Design review of a nanobody against FixH

The surface this nanobody covers on the FixH protein of Siphonobacter aquaeclarae is made of two strand segments and their adjoining loops. It offers hydrophobic side chains, exposed backbone, and a loop bearing a glutamate and a histidine. All structures and outcomes here are computed, so every statement about binding is a prediction from a modelled interface, never a measurement.

Target sequence, possibly a single domain: MSRRYLKRVMNYLPHQHTLTIALPTALKKGELVCHHLTQKYQDFKVSLARVPNSLVRLTTEHMASGRWLVQVFWTDGDREYFLEEELMIRG

Starting nanobody: QVQLVESGGGSAQPGGSLRLSCAVSGSISNAAAIGWFRQAPGKQRELVARISTLKGSTNYADSVKGRFTISRDNGWNTVYLQSNSLKPEDSAVYYCNVQSLVATADEDYDYWGQGTQVTVSS

This is the structural model for those sequences.
């Protein structure tokens, strides 16, 4: 039986049109920045406010298919944090 | 936080027109789509028309295509539904809806107005 050490911060559920983002720390204030890697005009930002369980759900229903870079910038009030992950959005 | 107030409902005769308005207050920077749903007594709430804020594209229910037109002002302060060639089956409560790009904790993606009644005489 193998041991599992890997946990993904972002989990893409294409059938539910949802990207879940499980932050490792509290979020007091932050920003989600989504870059489409071949069509820059598709880029958008989302403001994040206090997230009680450190879980953010992003709808992908309106995102173009293709490769995206998803970045999260946030603070817990003391420190600033950053995570990013590349993913393939199905159109 | 987003608040939505519908207006422009009322009575019409078959073949008539009504223009519904949704006043949008609060920030819509996180909105994915804004539009209209309707619900007749004893039926499920159904999509009527919706604009994607990211793509700018519109989506209409088959039952209203060619008769209804969704539009908005430049600032997304007001979203309109121009309802032409009205039929008795269009009678329903019409709800303005904002779908957020994100949801947290127990939040739903959707914000709803209180609704405005449209009644088309038979």
């Amino acid at each position: 039986m193998s041991r599992r050490y890997l946990k993904r911060v972002m989990n893409y559920l294409p059938h539910q049109h949802t990207l879940t983002i499980a932050l490792p720390t509290a979020l007091k204030k932050g920003e989600l920045v989504c870059h489409h890697l071949t069509q820059k005009y598709q880029d958008f930002k989302v403001s994040l406010a206090r997230v009680p369980n450190s879980l953010v759900r992003l709808t992908t229903e309106h995102m173009a298919s293709g490769r995206w870079l998803v970045q999260v910038f946030w603070t817990d009030g003391d420190r600033e944090y950053f995570l990013e992950e590349e993913l393939m959005i199905r159109g | 936080q987003v608040q939505l107030v519908e207006s422009g409902g009322g009575s019409a005769q078959p073949g008539g027109s009504l223009r519904l308005s949704c006043a949008v207050s609060g920030s819509i920077s996180n909105a994915a789509a804004i539009g209209w749903f309707r619900q007749a007594p004893g039926k499920q709430r159904e999509l009527v028309a919706r604009i994607s804020t990211l793509k700018g594209s519109t989506n209409y229910a088959d039952s209203v295509k060619g008769r209804f037109t969704i539009s908005r002002d430049n600032g997304w302060n007001t979203v309109y539904l121009q309802s032409n060639s009205l039929k008795p089956e269009d009678s329903a409560v019409y709800y303005c809806n904002v779908q957020s790009l994100v949801a947290t904790a127990d939040e739903d993606y959707d914000y709803w107005g209180q609704g405005t009644q449209v009644t088309v005489s038979s």

Numbering is sequential along each chain, without an antibody numbering scheme. At the start, the binder's CDR3 lies along target Arg57 to Thr59, making backbone hydrogen bonds and covering target Phe44, Val46, Val56 and Leu58. The binder's Arg50 forms a salt bridge with target Glu61. Every substitution is in the nanobody, and each candidate is compared with the parent, the best design so far.

The first candidate is Ser100→Thr/Glu107→Leu, in CDR3. Ser100 grazes target Thr59, and the backbone of Glu107 hydrogen-bonds to target Arg57. The modelled interface deteriorates. Thr100 is just as peripheral, Leu107 has no steady contact, and the binder's Asn30 loses its hydrogen bond to target Ser47. The loop may have moved, though either substitution could be responsible.

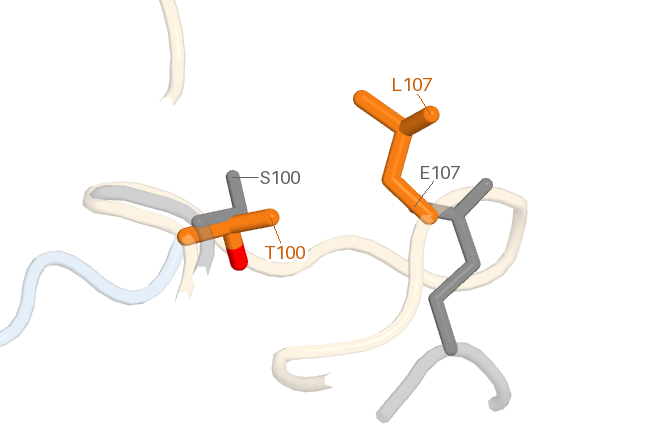
Glu107→Leu/Ser100→Thr with the old binder laid onto the new pose, old side chains gray and new ones orange; target residues, blue in these close-ups, are too distant to be drawn here. Throughout, dashed lines are the polar contacts of just the one model drawn; the text follows the consensus of the predictions, so the two can differ.

Val102→Ile lengthens a CDR3 side chain that rests on target Val46, Val56 and Leu58. Computed binding goes up, and this candidate becomes the parent. Isoleucine touches the same residues, so its extra carbon probably fills the hydrophobic patch more snugly. Nearby, the binder's Asp106 gains contact with target Pro52, while its Thr104 leaves target Val56.

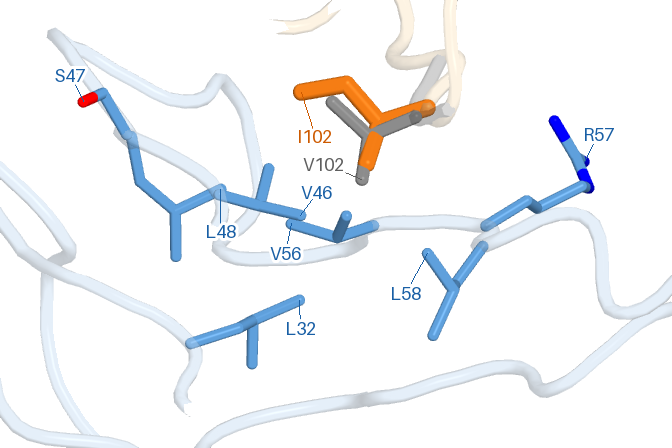
Val102→Ile among target Val46, Leu48, Val56 and Leu58.

In CDR2, Leu54→Ile rearranges a side chain that sits against target Phe44. It is predicted to diminish binding sharply, and the complex has no reliable pose. Since size and hydrophobicity are essentially unchanged, shape is the likely issue: isoleucine branches closer to the backbone and may not fit where leucine does.

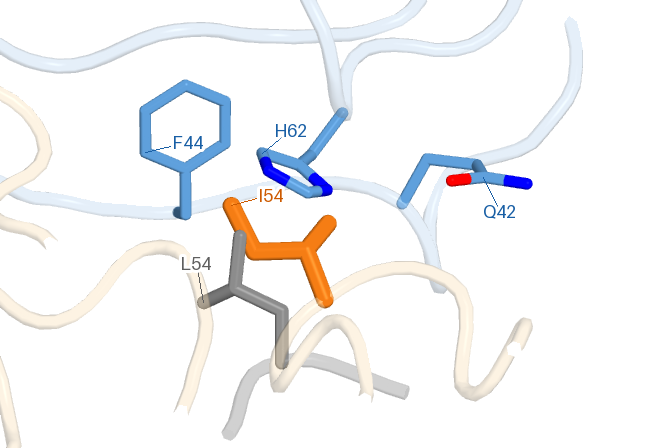
Leu54→Ile with target Gln42, Phe44 and His62.

Ala32→Ser/Ile102→Thr places hydroxyl groups where Ala32 of CDR1 meets target His62 and Ile102 covers target Val46, Val56 and Leu58. Computed binding goes down steeply, with no dependable placement of the nanobody. Burying a polar threonine in a hydrophobic patch is a plausible cost, but the serine may also contribute.

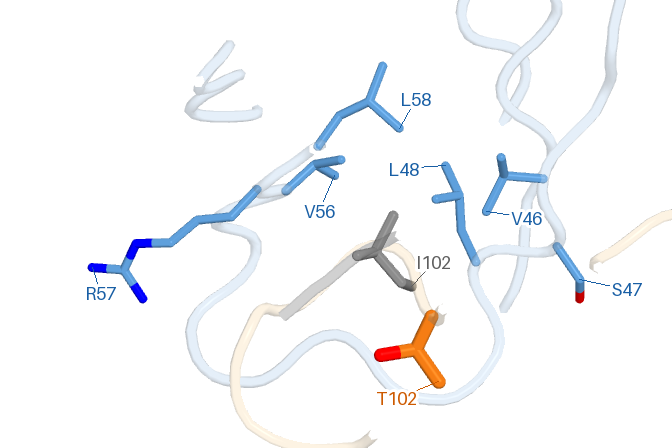
Ile102→Thr near target Val46, Val56 and Leu58.

Tyr109→Arg replaces a CDR3 ring that lies on target Arg57 and Thr59 and hydrogen-bonds to the Arg57 backbone. The modelled interface deteriorates greatly. Arg109 finds no lasting partner, and the binder's Asn30 loses its bond to target Ser47. New contacts from the binder's Ser52 and Leu54 to target His62 do not compensate. Losing the ring's packing probably matters, and a positive charge near target Arg57 may add to the cost.

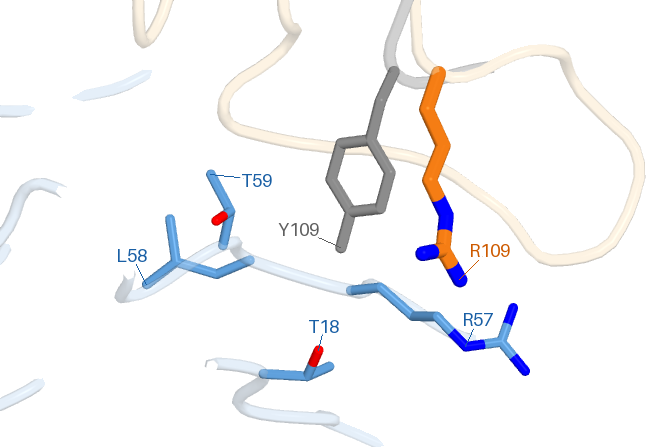
Tyr109→Arg with target Arg57, Leu58 and Thr59.

Next comes Lys55→Gly/Ala105→Pro. Lys55 in CDR2 only brushes target Gln42 and His62, while Ala105 in CDR3 leans on target Pro52. The pair is predicted to diminish binding. Gly55 loses touch with the target; Pro105 keeps the contact and adds target Leu55, but the binder's Tyr109 gives up its hydrogen bond. Glycine loosens a backbone and proline restricts it, so either could disturb its loop.

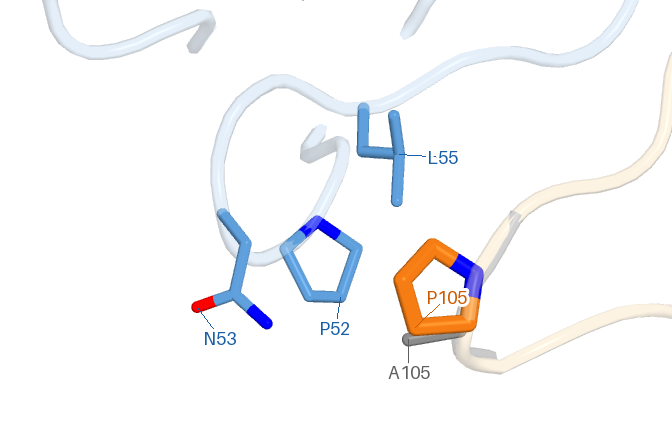
Ala105→Pro beside target Pro52, Asn53 and Leu55.

Leu54→Asn/Asp106→Glu alters the leucine on target Phe44 and a CDR3 aspartate that touches target Pro52 and forms a salt bridge with the target's Arg50. Computed binding goes down heavily, leaving the pose uncertain. A polar amide seems a poor replacement for leucine against an aromatic ring, although the longer acid could also be at fault.

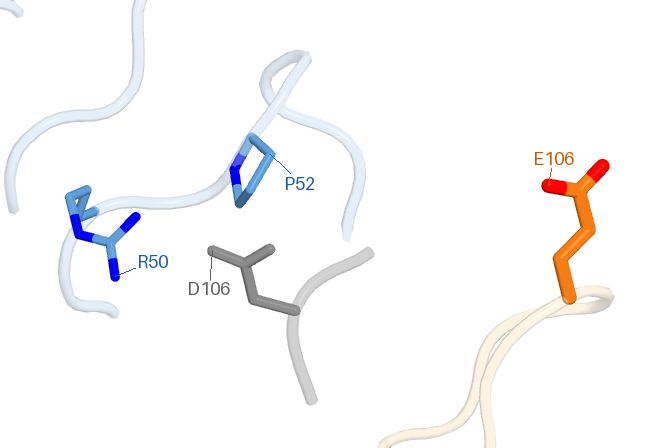
Asp106→Glu near target Arg50 and Pro52, with the variant laid onto the earlier design's pose.

Thr104→Gly/Tyr109→Thr shrinks the CDR3 residues that contact target Val51 and target Arg57 and Thr59, respectively. Here the modelled interface deteriorates. Gly104 merely skims target Arg57, Thr109 holds no contact, and the binder's Ile102 slips off target Val56. The smaller residues probably leave too much of the strand uncovered.

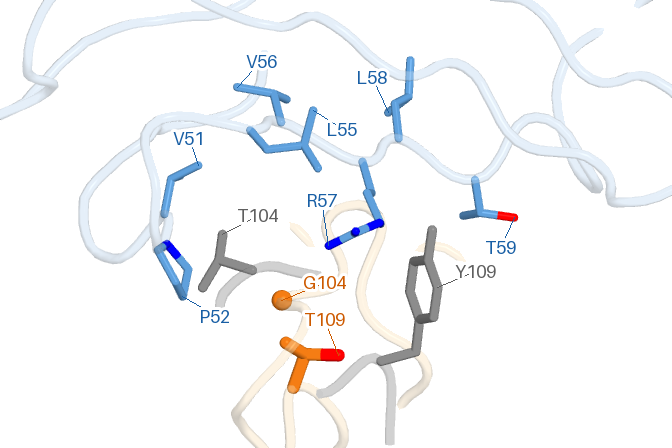
Thr104→Gly/Tyr109→Thr along target Val51, Val56, Arg57 and Thr59.

With Asn30→Tyr/Lys55→Arg, both side chains grow. Asn30 in CDR1 lies against target Val46 and Ser47 and hydrogen-bonds to the Ser47 backbone; Lys55 lightly touches target Gln42 and His62. The combination is predicted to diminish binding severely, and no trustworthy pose emerges. A rigid ring may suit the strand less well than an amide, but the arginine's share is unknown.

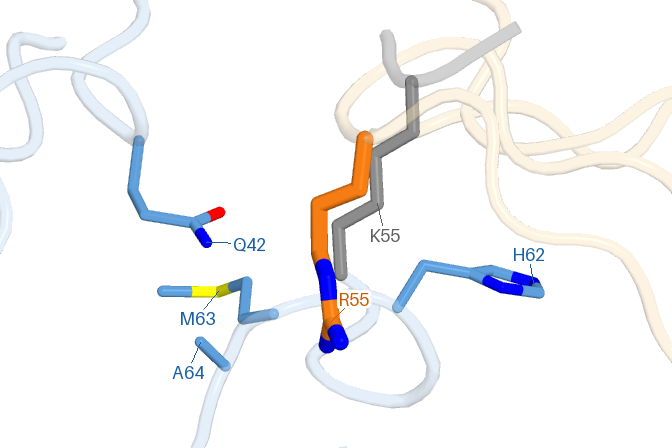
Lys55→Arg with target Gln42, His62, Met63 and Ala64.

Ser29→Arg/Ser100→Ala changes serines in CDR1 and CDR3 that make glancing contact with target Ser47 and Thr59, respectively. Computed binding goes down. Arg29 engages nothing steadily and Ala100 stays marginal, while the binder's Asn30 loses its hydrogen bond and its Asp106 leaves target Pro52. The cost appears indirect, perhaps through loop shape.

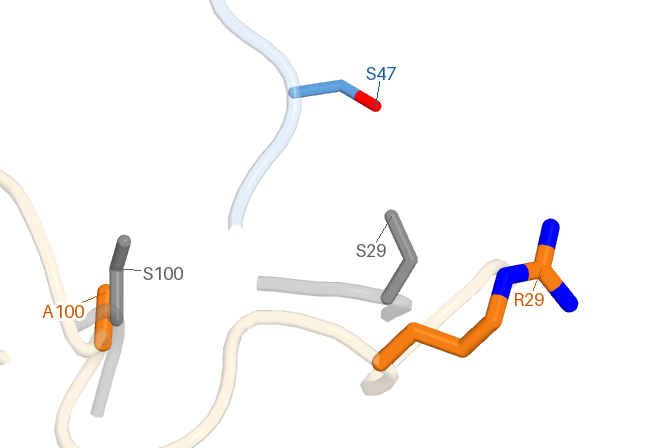
Ser29→Arg/Ser100→Ala, with target Ser47.

In Ser52→Ala/Gln99→Glu, Ser52 of CDR2 is just within reach of target His62, and Gln99 of CDR3 is similarly close to target Glu61 and His62. The modelled interface deteriorates drastically, with no well-defined binding position. Repulsion between the new glutamate and target Glu61 is a reasonable explanation, though loss of the serine hydroxyl is not tested separately.

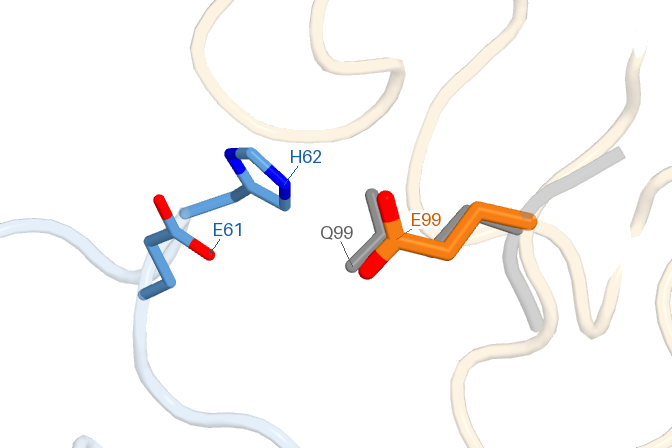
Gln99→Glu near target Glu61 and His62.

Ile102→Val/Tyr109→Asp restores the original residue over target Val46, Val56 and Leu58 and puts an acid in place of the ring on target Arg57 and Thr59. This is predicted to diminish binding. Val102 keeps those partners and adds target Leu48, but Asp109 forms no stable contact, even with target Arg57. Valine has already trailed isoleucine, and the missing ring probably costs something too.

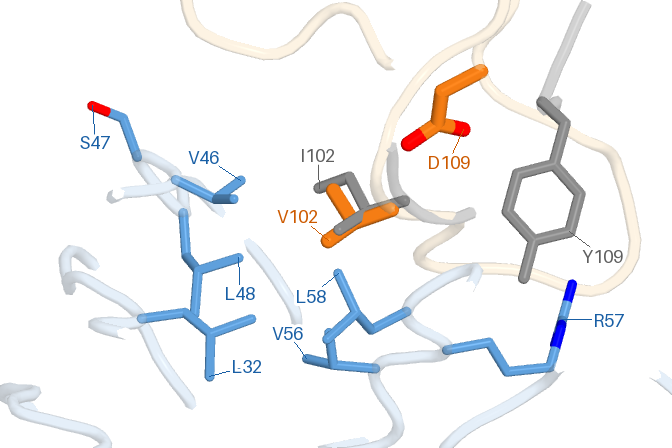
Ile102→Val/Tyr109→Asp with target Val46, Leu48, Val56, Arg57 and Leu58.

Ala103→Ser concerns a CDR3 residue whose backbone hydrogen-bonds to the backbone of target Arg57. Computed binding stays about level, and the parent is retained. The bond survives, as expected for one that needs no side chain. The binder's Ser52 and Leu54 gain contact with target His62, while some CDR3 contacts lapse, including Tyr109's hydrogen bond, which therefore seems dispensable.

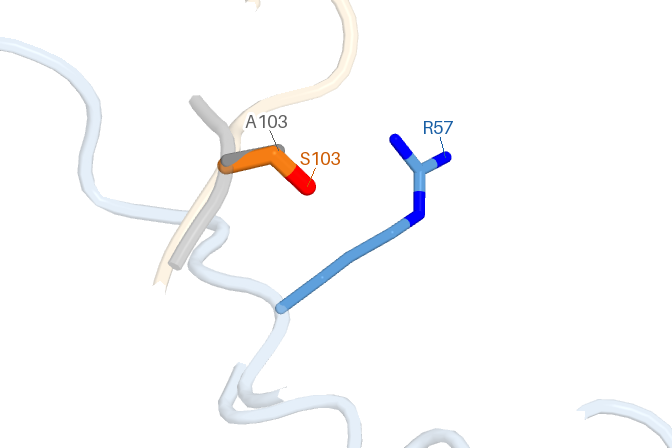
Ala103→Ser beside target Arg57.

Asn30→Ala/Leu101→Ala trims the amide that bonds to target Ser47 and a CDR3 leucine that covers target Phe44 and Val46 while pairing with the Thr59 backbone. Computed binding goes down a long way. Ala30 scarcely reaches target Val46, and Ala101 keeps only its backbone bond. The binder's Ala105 and Glu107 add backbone bonds to target Arg57, but these apparently cannot replace the lost side-chain contacts.

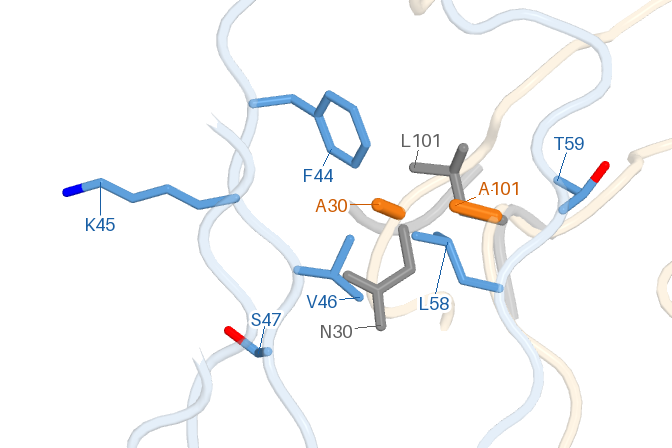
Asn30→Ala/Leu101→Ala over target Phe44, Val46, Ser47 and Thr59.

Ala32→His/Tyr109→Asp changes the alanine against target His62 and the tyrosine on target Arg57 and Thr59. The modelled interface deteriorates badly, and the pose cannot be trusted. Aspartate at 109 was less damaging in its earlier pairing, which hints that histidine crowds position 32, though the two candidates also differ at 102.

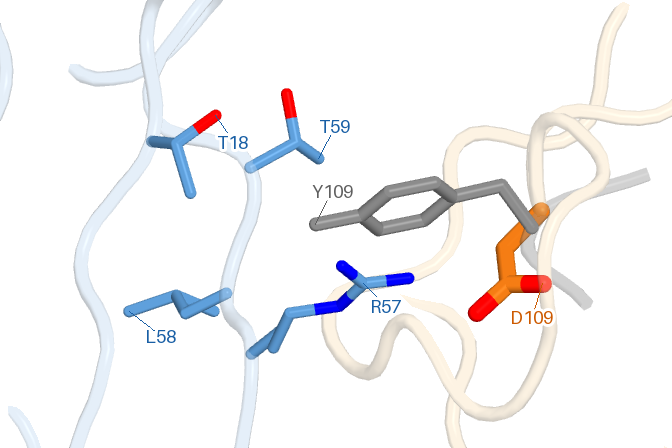
Tyr109→Asp with target Arg57, Leu58 and Thr59.

Leu101→Trp/Ala103→Ser changes residues that pair with the target backbone at Thr59 and Arg57, the leucine also covering target Phe44 and Val46. The modelled interface improves, making this the new parent. Both backbone bonds persist, and Trp101 extends its reach to target Leu58, His62 and Met63. The binder's Lys55 now touches target His62 and bonds to the Glu61 backbone. Because Ala103→Ser alone was neutral, the gain probably comes from the indole filling room that leucine left empty.

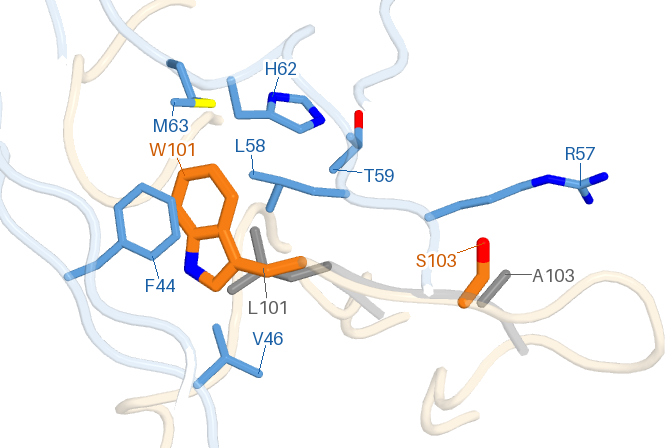
Leu101→Trp/Ala103→Ser with target Phe44, Val46, Arg57, Leu58, His62 and Met63.

Ser29→Phe/Leu54→Tyr introduces aromatic rings where Ser29 now grazes target Lys45 and Leu54 rests on target Phe44. A large drop in computed binding follows. Phe29 settles on target Ser47, and Tyr54 hydrogen-bonds to target Gln42 and the His62 backbone but abandons Phe44. The binder's Lys55 also loses its bond to target Glu61. The result again suggests that leucine's fit matters at 54, although Phe29 may share the blame.

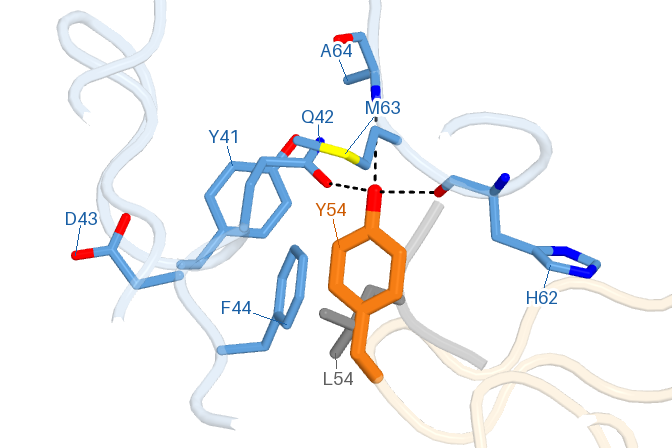
Leu54→Tyr among target Gln42, Phe44 and His62.

Ala33→His/Thr104→Gln enlarges a CDR1 residue touching target His62 and the threonine on target Val51. The pair is predicted to diminish binding greatly. The nanobody shifts: His33 still meets target His62, but Gln104 only skirts target Ser47 and Ala49, and the salt bridge from binder Arg50 to target Glu61 breaks. Extra bulk at either position could be displacing the binder.

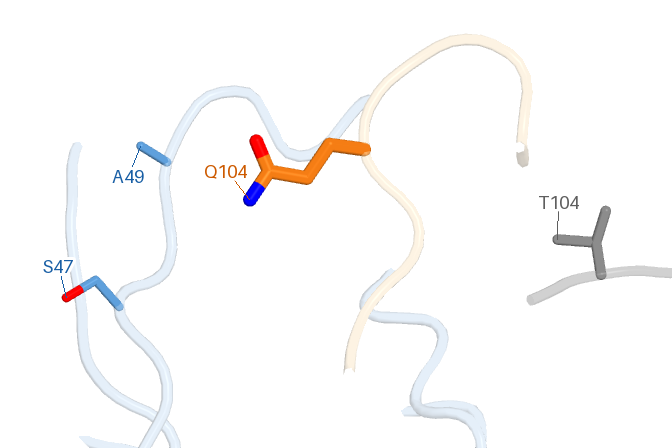
Thr104→Gln near target Ser47 and Ala49, with the old binder laid onto the new pose.

In Asn30→Gln/Thr53→Ile, Asn30 by now contacts only target Val46, and Thr53 in CDR2 has no regular partner. This candidate is predicted to boost binding and is carried forward. Gln30 keeps the Val46 contact and hydrogen-bonds to the backbone of target Lys45 and Ser47, while Ile53 stays off the target. The binder's Lys55 gains target Ala64, and its Tyr109 gains target Val51. The longer amide plausibly reaches the strand better, but an indirect effect of Ile53 cannot be excluded.

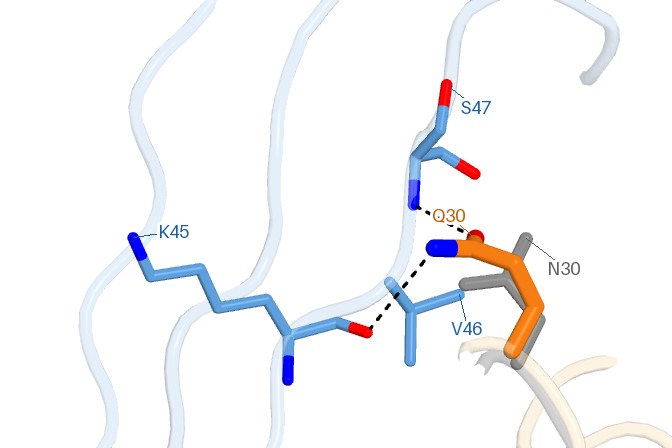
Asn30→Gln alongside target Lys45, Val46 and Ser47.

That candidate is the best overall, carrying Asn30→Gln/Thr53→Ile/Leu101→Trp/Val102→Ile/Ala103→Ser. Its computed binding is far above that of the starting nanobody, and its pose is predicted with confidence.

Final nanobody: QVQLVESGGGSAQPGGSLRLSCAVSGSISQAAAIGWFRQAPGKQRELVARISILKGSTNYADSVKGRFTISRDNGWNTVYLQSNSLKPEDSAVYYCNVQSWISTADEDYDYWGQGTQVTVSS

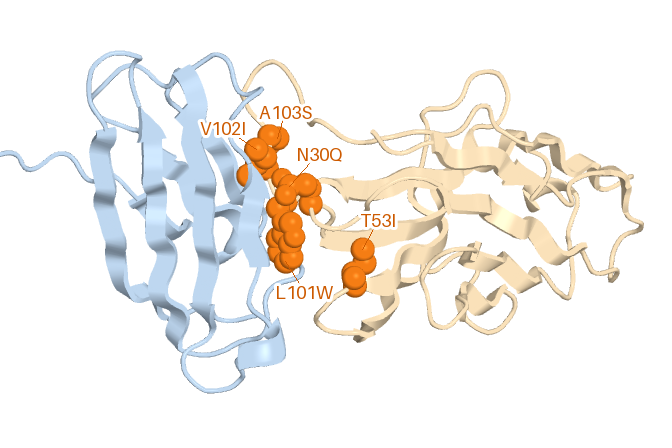
The final complex, with the target pale blue, the binder pale orange and side chains that differ from the start as orange spheres.

The predictions favor a binder that fills the hydrophobic surface around target Phe44, Val46, Val56 and Leu58 with closely fitting side chains: tryptophan at binder position 101, isoleucine at 102 and leucine at 54. They also favor keeping the backbone of binder residues 101 and 103 paired with target Thr59 and Arg57, with alanine or serine acceptable at 103. At binder position 30, a long, flexible amide appears to suit the exposed backbone of target Lys45 and Ser47. Tyrosine fares best among the residues tried at 109.

Around target Glu61 and His62, the favored arrangement keeps the binder's Arg50 salt bridge, the hydrogen bonds from its Ser52, Lys55 and Gln99, and small residues at 32 and 33, although that evidence comes from paired substitutions or contacts alone. The predictions argue against reshaping binder position 54, removing the ring at 109 and, less certainly, shrinking 101, making 102 polar or placing an acid beside target Glu61. Extra contacts with target His62 appear in several poorer candidates, so they do not justify giving up packing along the strands.